The target is the S26 family signal peptidase from a Candidatus Aenigmatarchaeota archaeon.

Target sequence: MLPLSRYRVTGRSMEPNFFDGDYVIAFSYIFNKPKIGDVIVFKKGKMFLIKRIEKAGDIKIVVTGDNSKNKFIVYKKDILGKVISRI

Starting antibody Fv, with each chain numbered sequentially: VH: EVQLVESGGGLIQPGGSLRLSCSASEFIFSAFPMTWVRQAPGKGLEWVSIIYFRGSADYADSVKGRFSISRDDSRNTLYLQMNSLRAEDTAVYYCARVEALVGEEQPTGIFEIWGQGTMVTVSS VL: QSALTQPPSASGSPGQSVTISCTGTRSNIGKYNYVSWYQQHPGKAPKLIISEVSKRPSGVPARFSGSKSGNRASLTVSGLQTEDEADYYCSSPTDGDDWVVFGTGTKVTVL

Computed backbone of the complex, before any changes:
């Protein structure tokens, strides 16, 4: 059983690395830790969001978009996976 | 072709329990969120529950504490455990595959592929 | 959560257009841009025909179109055909614990 998930990207917050309409595959963090530079998908309430790790603490992670100024605090329990490919 | 097939419906008395199954084929089941939606006879659609990747879930207020959604990715199967059933739970229960979108800061709720449903009747 | 309000019925002759309204509130349609429309033939499962207000999934005929303004979404079926006779439901994300709220449904009759 693979810890994979598939998403369709919407909006422009991850340009130029990801564009509206791209499909991405994310892989769950099982044996590794989130690190700076990883692109992650995470759950915030009823939303799924895609952002890049800017700072990685033990419990909290700070993320931002590649094409946005907004920063988010993400808890590790809410991370759905690391983006490993665009298809 | 992608298919979802529900089973486990039937006639049950109030206060009883029933477990529904949804068998998935022709797609990578573990890669998608899954949902249950119900439709009372002659009525409209009502969302029941969603299960995300790796098993976290959300429920409609009307079923919280009574219903439990689960998934077995090794068997490509979605479940709905229904306890403390009431007459108002009488409905056709559909499972559906959820389109997961990322990047917008708002919820989406797109149910792209549906099963044909299984009938649950709660009656004395 | 209250259902989104749709007319109970709508009708048209083959080749005409039918528009179905879906009225919500600032907590759903007025707030979110993810209105979906589902077609349901008698005894069959719902089928997604519009998502994201106006997008058609692959295989859905171009005669189906969607729009929204304020708290109100619309589905238009142009060039009406006999197979378009079905029930139609809108849906929207909503505030609170429910993932989505559905409309009350509209039965479309082809005359």
């Amino acid at each position: 059983m693979l810890p994979l998930s598939r998403y369709r990207v919407t909006g422009r917050s991850m340009e130029p690395n990801f564009f509206d309409g791209d499909y991405v595959i994310a892989f769950s963090y099982i044996f590794n830790k989130p690190k700076i530079g990883d692109v992650i998908v995470f759950k915030k309430g009823k939303m799924f969001l895609i952002k890049r790790i800017e700072k990685a603490g033990d419990i909290k992670i700070v993320v931002t978009g590649d094409n946005s100024k907004n920063k988010f605090i993400v808890y590790k329990k809410d991370i759905l996976g690391k983006v490993i490919s665009r298809i | 072709e992608v298919q979802l097939v529900e089973s486990g419906g039937g006639l049950i008395q109030p206060g009883g329990s029933l477990r529904l199954s949804c068998s998935a084929s022709e797609f990578i089941f573990s890669a998608f969120p899954m949902t249950w939606v119900r439709q009372a006879p002659g009525k409209g659609l009502e969302w029941v529950s969603i299960i995300y990747f790796r098993g976290s879930a959300d429920y409609a207020d009307s079923v919280k504490g009574r219903f439990s959604i689960s998934r077995d990715d090794s068997r490509n199967t979605l479940y709905l455990q229904m306890n403390s059933l009431r007459a108002e739970d009488t409905a056709v229960y559909y499972c559906a595959r959820v389109e997961a979108l990322v990047g917008e800061e708002q919820p989406t709720g797109i149910f792209e592929i549906w099963g044909q449903g299984t009938m649950v009747t709660v009656s004395s | 959560q209250s259902a989104l309000t749709q007319p109970p019925s709508a009708s048209g002759s083959p080749g005409q257009s039918v528009t179905i309204s879906c009225t919500g509130t600032r907590s759903n349609i007025g707030k979110y841009n993810y209105v979906s429309w589902y077609q349901q033939h008698p005894g069959k499962a719902p089928k997604l025909i519009i998502s994201e207000v106006s997008k058609r999934p692959s295989g859905v005929p171009a005669r189906f179109s969607g729009s929204k303004s304020g708290n109100r979404a619309s589905l238009t079926v142009s060039g009406l055909q006999t197979e378009d006779e079905a029930d139609y439901y809108c849906s929207s994300p909503t505030d609170g614990d429910d993932w989505v709220v559905f409309g009350t449904g509209t039965k479309v009759t082809v005359l």

All structures and binding effects here are computed rather than measured.

As a result of the first swap, light-chain W99->Y, a great deal of predicted affinity is lost. In the starting design, our reference for now, this CDR-L3 tryptophan lies against target K46. With tyrosine the model cannot place the antibody reliably, so there are no new contacts to explain the loss.

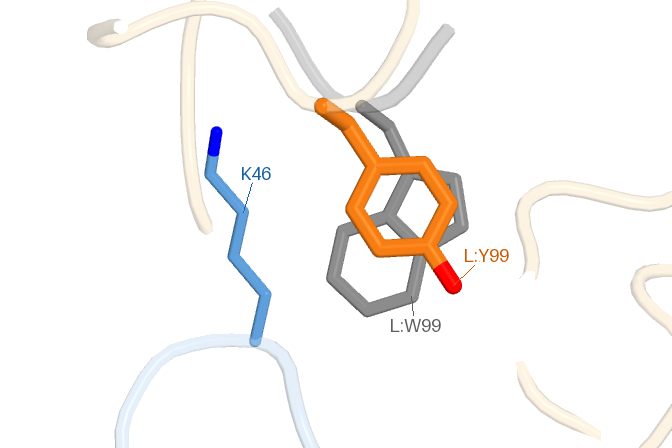
Light-chain W99->Y beside target K46, with the old side chain in gray, the new one in orange and the target in blue. In every panel, a dashed line is a polar contact in that particular model; the text counts only contacts that most of the models share.

So here's the deal with the light-chain G96->I variant: it is predicted to bind worse than the reference. The glycine backbone hydrogen-bonds to target K46, whereas isoleucine finds no lasting contact, and the heavy chain also lets go of target M1 and F72. A branched residue may not suit the loop shape that glycine allows.

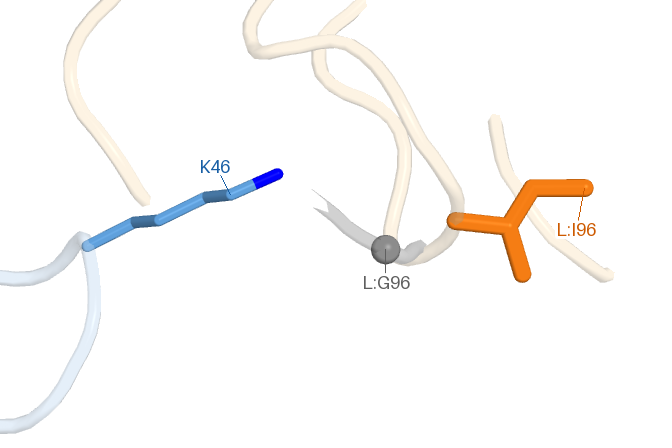
Light-chain G96->I, shown with target K46.

Model output for light-chain W99->F: essentially unaltered binding, and the reference stands. Phenylalanine gives up the contact with target K46, while heavy-chain P107 picks up target M47. The tryptophan contact therefore looks dispensable. Tyrosine's trouble may lie in its hydroxyl, though no contact shows this.

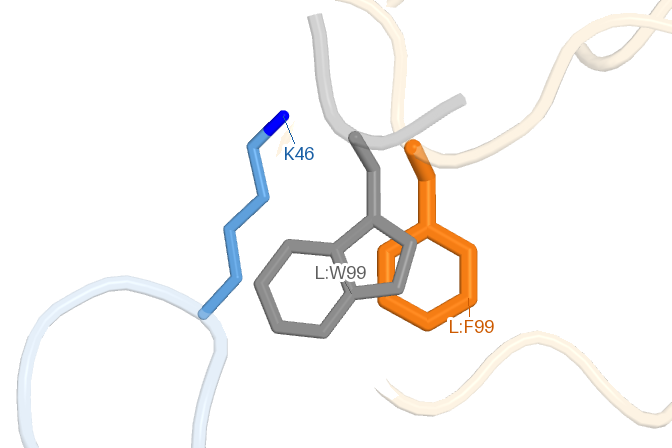
Light-chain W99->F next to target K46.

Should heavy-chain E99->W + light-chain W99->Y be adopted, the target is expected to be held far more weakly. The pair removes the glutamate's salt bridges to target R6 and R8 along with the tryptophan against K46, and no trustworthy complex emerges. The tyrosine is very costly on its own, so we cannot tell what the heavy-chain swap contributes.

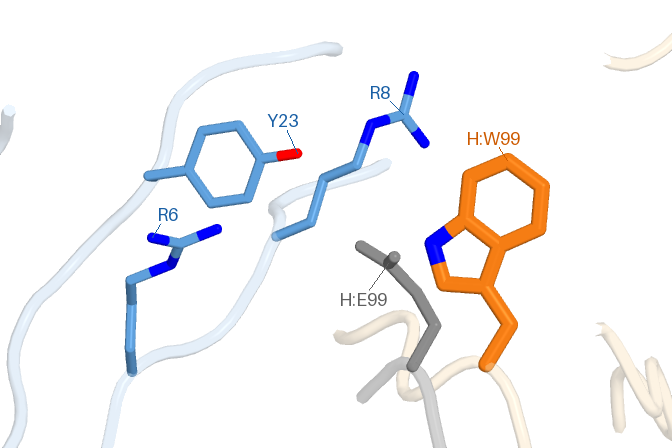
Heavy-chain E99->W among target R6, R8 and Y23.

Light-chain D98->W likely disfavors complex formation, according to the model. Both residues hydrogen-bond to target K46 through their backbone, so the contacts do not explain the decline. The large ring gains no packing partner on the target.

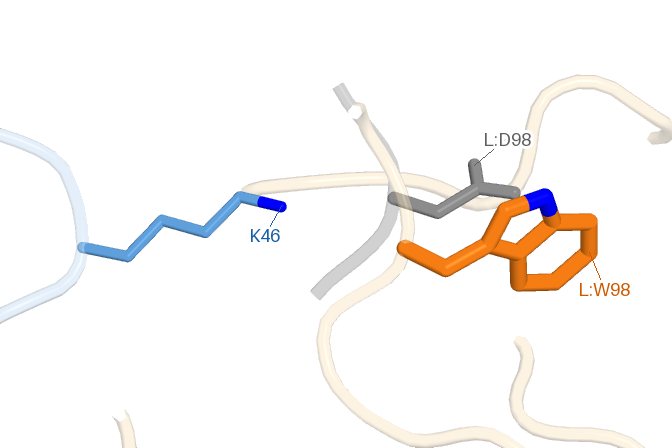
Light-chain D98->W with target K46.

As a result of heavy-chain Q106->I, predicted affinity is neither appreciably gained nor lost. This CDR-H3 glutamine only grazes target M47, and isolecumen-sized bulk likewise just brushes T10 and M47. Elsewhere, contacts form with target Y23, G11 and K44, while the one with F72 and a hydrogen bond to K46 lapse. These shifts may cancel, and the swap is not kept.

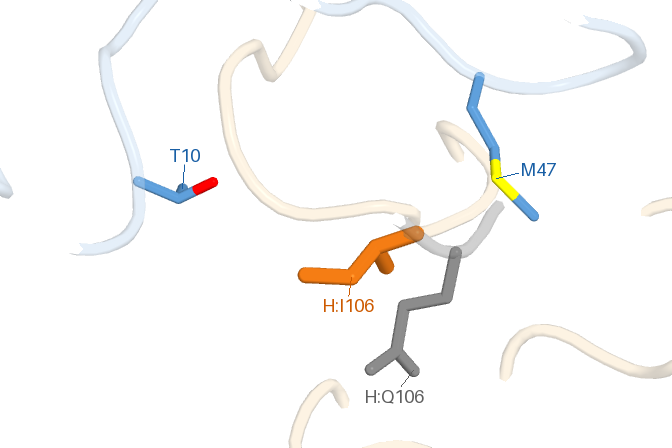
Heavy-chain Q106->I near target T10 and M47.

Here's the deal with heavy-chain Y52->R: in the model it binds worse. The CDR-H2 tyrosine rests against target K43 and F48. Arginine keeps only F48, and heavy-chain A100 loses its own contact with that ring. An aromatic face probably suits this spot better than a positive charge brought near a lysine.

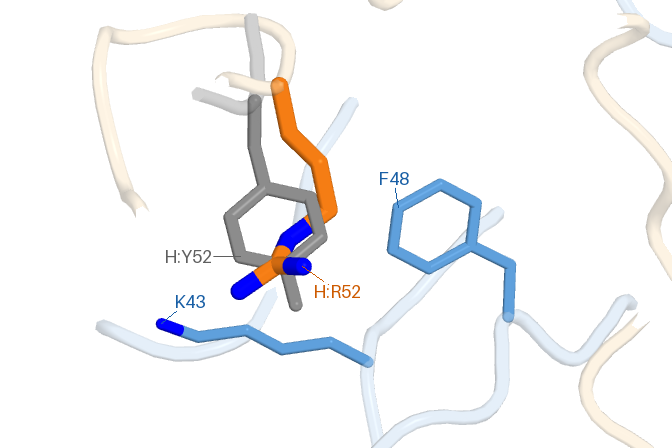
Heavy-chain Y52->R with target K43 and F48.

Model output for heavy-chain A31->L + E104->D: improved binding, and the pair becomes the reference. In CDR-H1, alanine touches target S5, while leucine spreads across L4, S5 and R6, although the backbone hydrogen bond to R6 is absent from this structure. In CDR-H3, aspartate keeps the glutamate's packing and backbone hydrogen bond at target T10. Broader nonpolar contact from leucine is a plausible reason, but neither swap is tested alone, so the credit belongs to the pair.

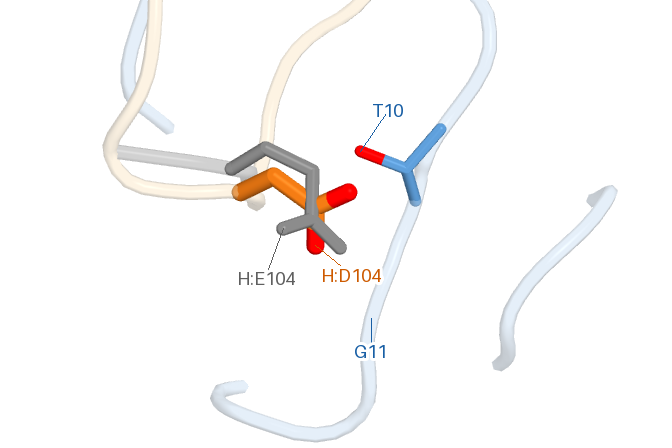
Heavy-chain E104->D beside target T10 and G11.

Should heavy-chain E99->V be adopted, the predicted hold on the target will be far weaker. In the reference the glutamate forms a salt bridge with target R8, and the short, uncharged valine makes no stable contact at all. This time the position changes alone, which argues that the charge pair matters.

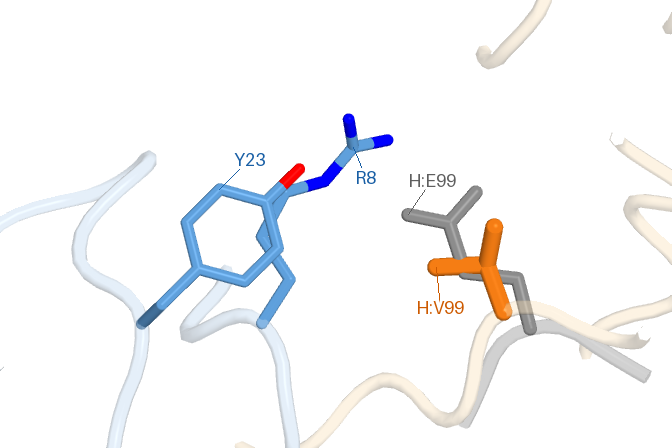
Heavy-chain E99->V with target R8 and Y23.

Heavy-chain L101->K likely disfavors complex formation, and the computed penalty is large. Leucine lies along target R8 and T10. Lysine still reaches T10, but it brings a positive charge up to R8, so repulsion probably replaces useful packing against the arginine.

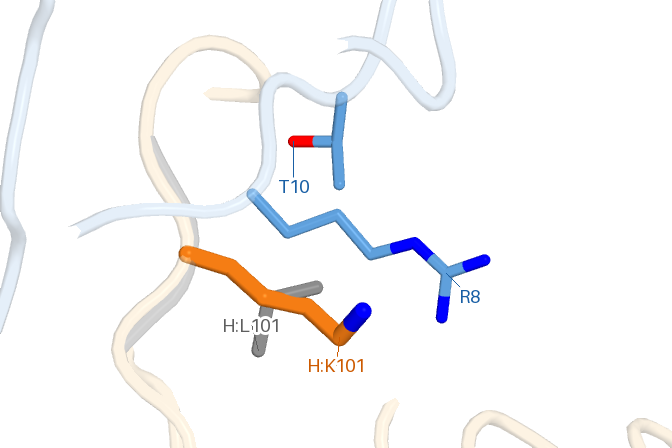
Heavy-chain L101->K alongside target R8 and T10.

As a result of heavy-chain R54->H, modelled affinity stays about where it is. The CDR-H2 arginine only skims target S28, and histidine settles against target L80 instead. The new contact brings no clear benefit, so the reference keeps its arginine.

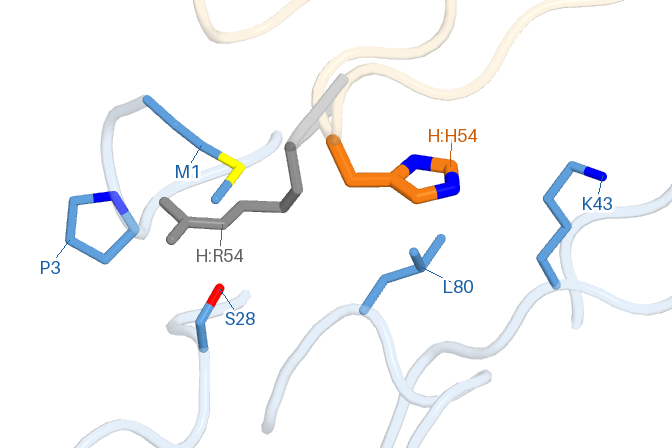
Heavy-chain R54->H amid target M1, P3, S28, K43 and L80.

So here's the deal with the heavy-chain V102->A variant: it is predicted to bind better, and it takes over as the reference. Valine sits in a hydrophobic patch made of target Y7, V9, V41, F48, L49 and I50. Alanine touches only Y7, F48 and I50, yet keeps the backbone-to-backbone hydrogen bonds with R8 and T10. Other hydrogen bonds to T10 drop out, while heavy-chain P107 gains target M47 and light-chain K55 forms a salt bridge with target D20. Perhaps valine is slightly crowded here, and the smaller side chain lets the loop seat more comfortably.

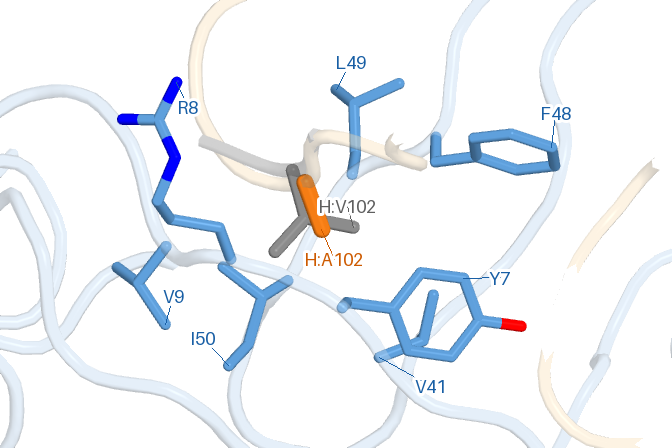
Heavy-chain V102->A surrounded by target Y7, R8, V9, V41, F48, L49 and I50.

Model output for heavy-chain L101->D + Q106->F: impaired binding relative to the reference. Aspartate trades leucine's packing against target R8 for a salt bridge and still touches T10, while phenylalanine hardly reaches T10 and M47. Contacts with target M1 and F72 are also lost. The new charge pair may not make up for leucine's nonpolar surface, but this trial cannot separate the two swaps.

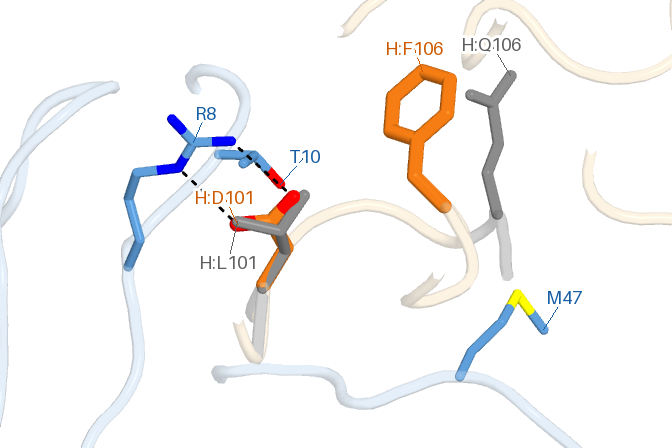
Heavy-chain L101->D + Q106->F with target R8, T10 and M47.

Light-chain D98->S likely favors complex formation, by the model's estimate, and joins the reference. Serine keeps the same backbone hydrogen bond to target K46. Farther off, heavy-chain A102 and D104 recover hydrogen bonds to target T10, while salt bridges from heavy-chain E99 to target R6 and from light-chain K55 to target D20 disappear. Given the tryptophan result, a small neutral residue may suit this loop, though the local contacts do not say why.

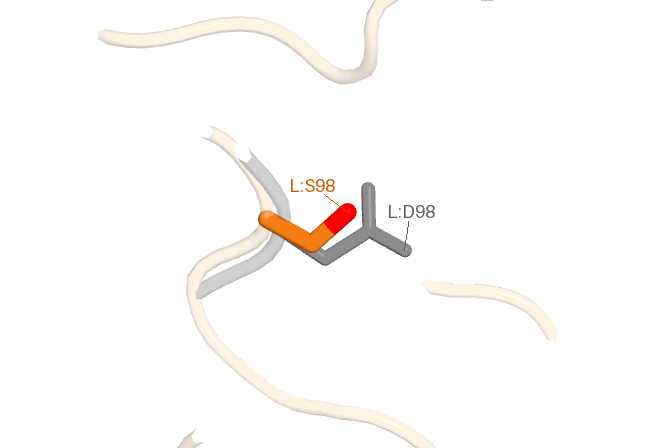
Light-chain D98->S, with no target residue near enough to draw.

Should heavy-chain A100->W be adopted, the target is predicted to be held much more weakly. Like alanine, tryptophan touches target Y7 and F48 and pairs its backbone with R8, and polar contacts to target I79 and R6 even appear elsewhere. The contacts thus give no account of the loss. My guess is that the indole strains a site sized for a methyl group.

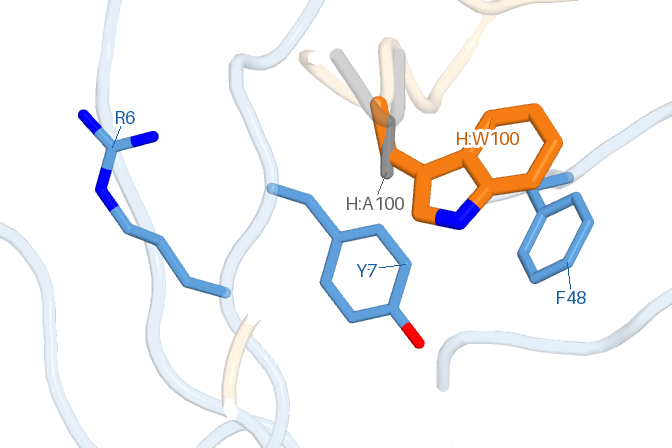
Heavy-chain A100->W with target R6, Y7 and F48.

Heavy-chain A100->Y + Q106->I likely disfavors complex formation, by a wide predicted margin. The model finds no dependable arrangement, so we cannot follow the old contacts with target Y7, R8 and F48. Since the isoleucine is roughly neutral in an earlier background, suspicion falls on the tyrosine, another large ring in place of that alanine.

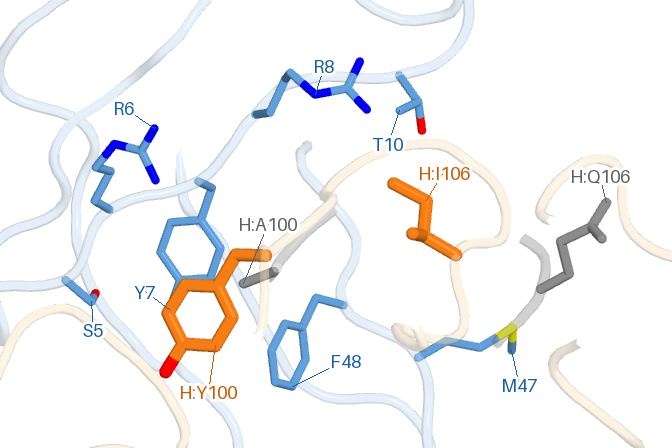
Heavy-chain A100->Y + Q106->I with target S5, R6, Y7, R8, T10, M47 and F48.

The best design overall carries heavy-chain A31->L + V102->A + E104->D and light-chain D98->S. It is predicted to bind far better than the start, with a confidently modelled interface.

Final sequence: VH: EVQLVESGGGLIQPGGSLRLSCSASEFIFSLFPMTWVRQAPGKGLEWVSIIYFRGSADYADSVKGRFSISRDDSRNTLYLQMNSLRAEDTAVYYCARVEALAGDEQPTGIFEIWGQGTMVTVSS VL: QSALTQPPSASGSPGQSVTISCTGTRSNIGKYNYVSWYQQHPGKAPKLIISEVSKRPSGVPARFSGSKSGNRASLTVSGLQTEDEADYYCSSPTDGDSWVVFGTGTKVTVL

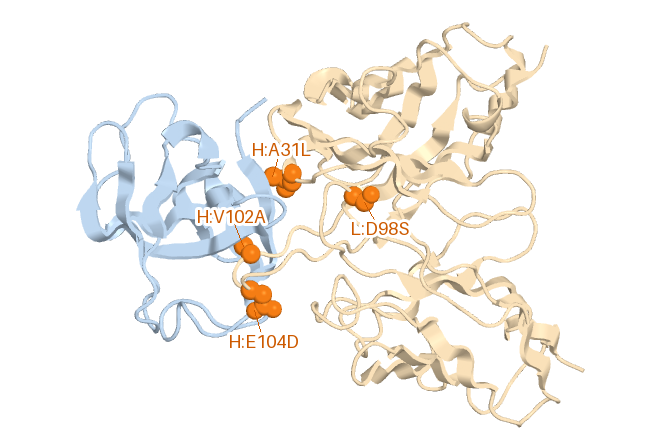
The whole final complex, with the target in pale blue, the antibody in pale orange and the changed side chains as orange spheres.

For this target, the predictions favor a CDR-H3 whose backbone, through heavy-chain positions 100, 102 and 103, pairs with that of target R8, T10 and F48. Alanine is preferred at heavy-chain 100 and 102, facing target Y7 and F48, even though the surface is hydrophobic. Target R8 is best served by an acid at heavy-chain 99 and a nonpolar leucine at heavy-chain 101. Around this core, the favored design sets the aromatic heavy-chain Y52 and F53 against target F48, and lays heavy-chain L31 across target L4 to R6 and I25. That leucine's benefit is seen only together with heavy-chain D104, which sits at target T10.

On the light chain, positions 94, 96 and 98 hold target K46 through their backbones, and the predictions favor glycine at 96, serine at 98, and tryptophan or phenylalanine at 99. Heavy-chain 54 and 106 tolerate the single swaps tried but gain nothing clear. The changes to avoid, as modelled, are large rings at heavy-chain 100, loss of the acid at heavy-chain 99, positive charge at heavy-chain 52 or 101, bulk at light-chain 96 or 98, and tyrosine at light-chain 99.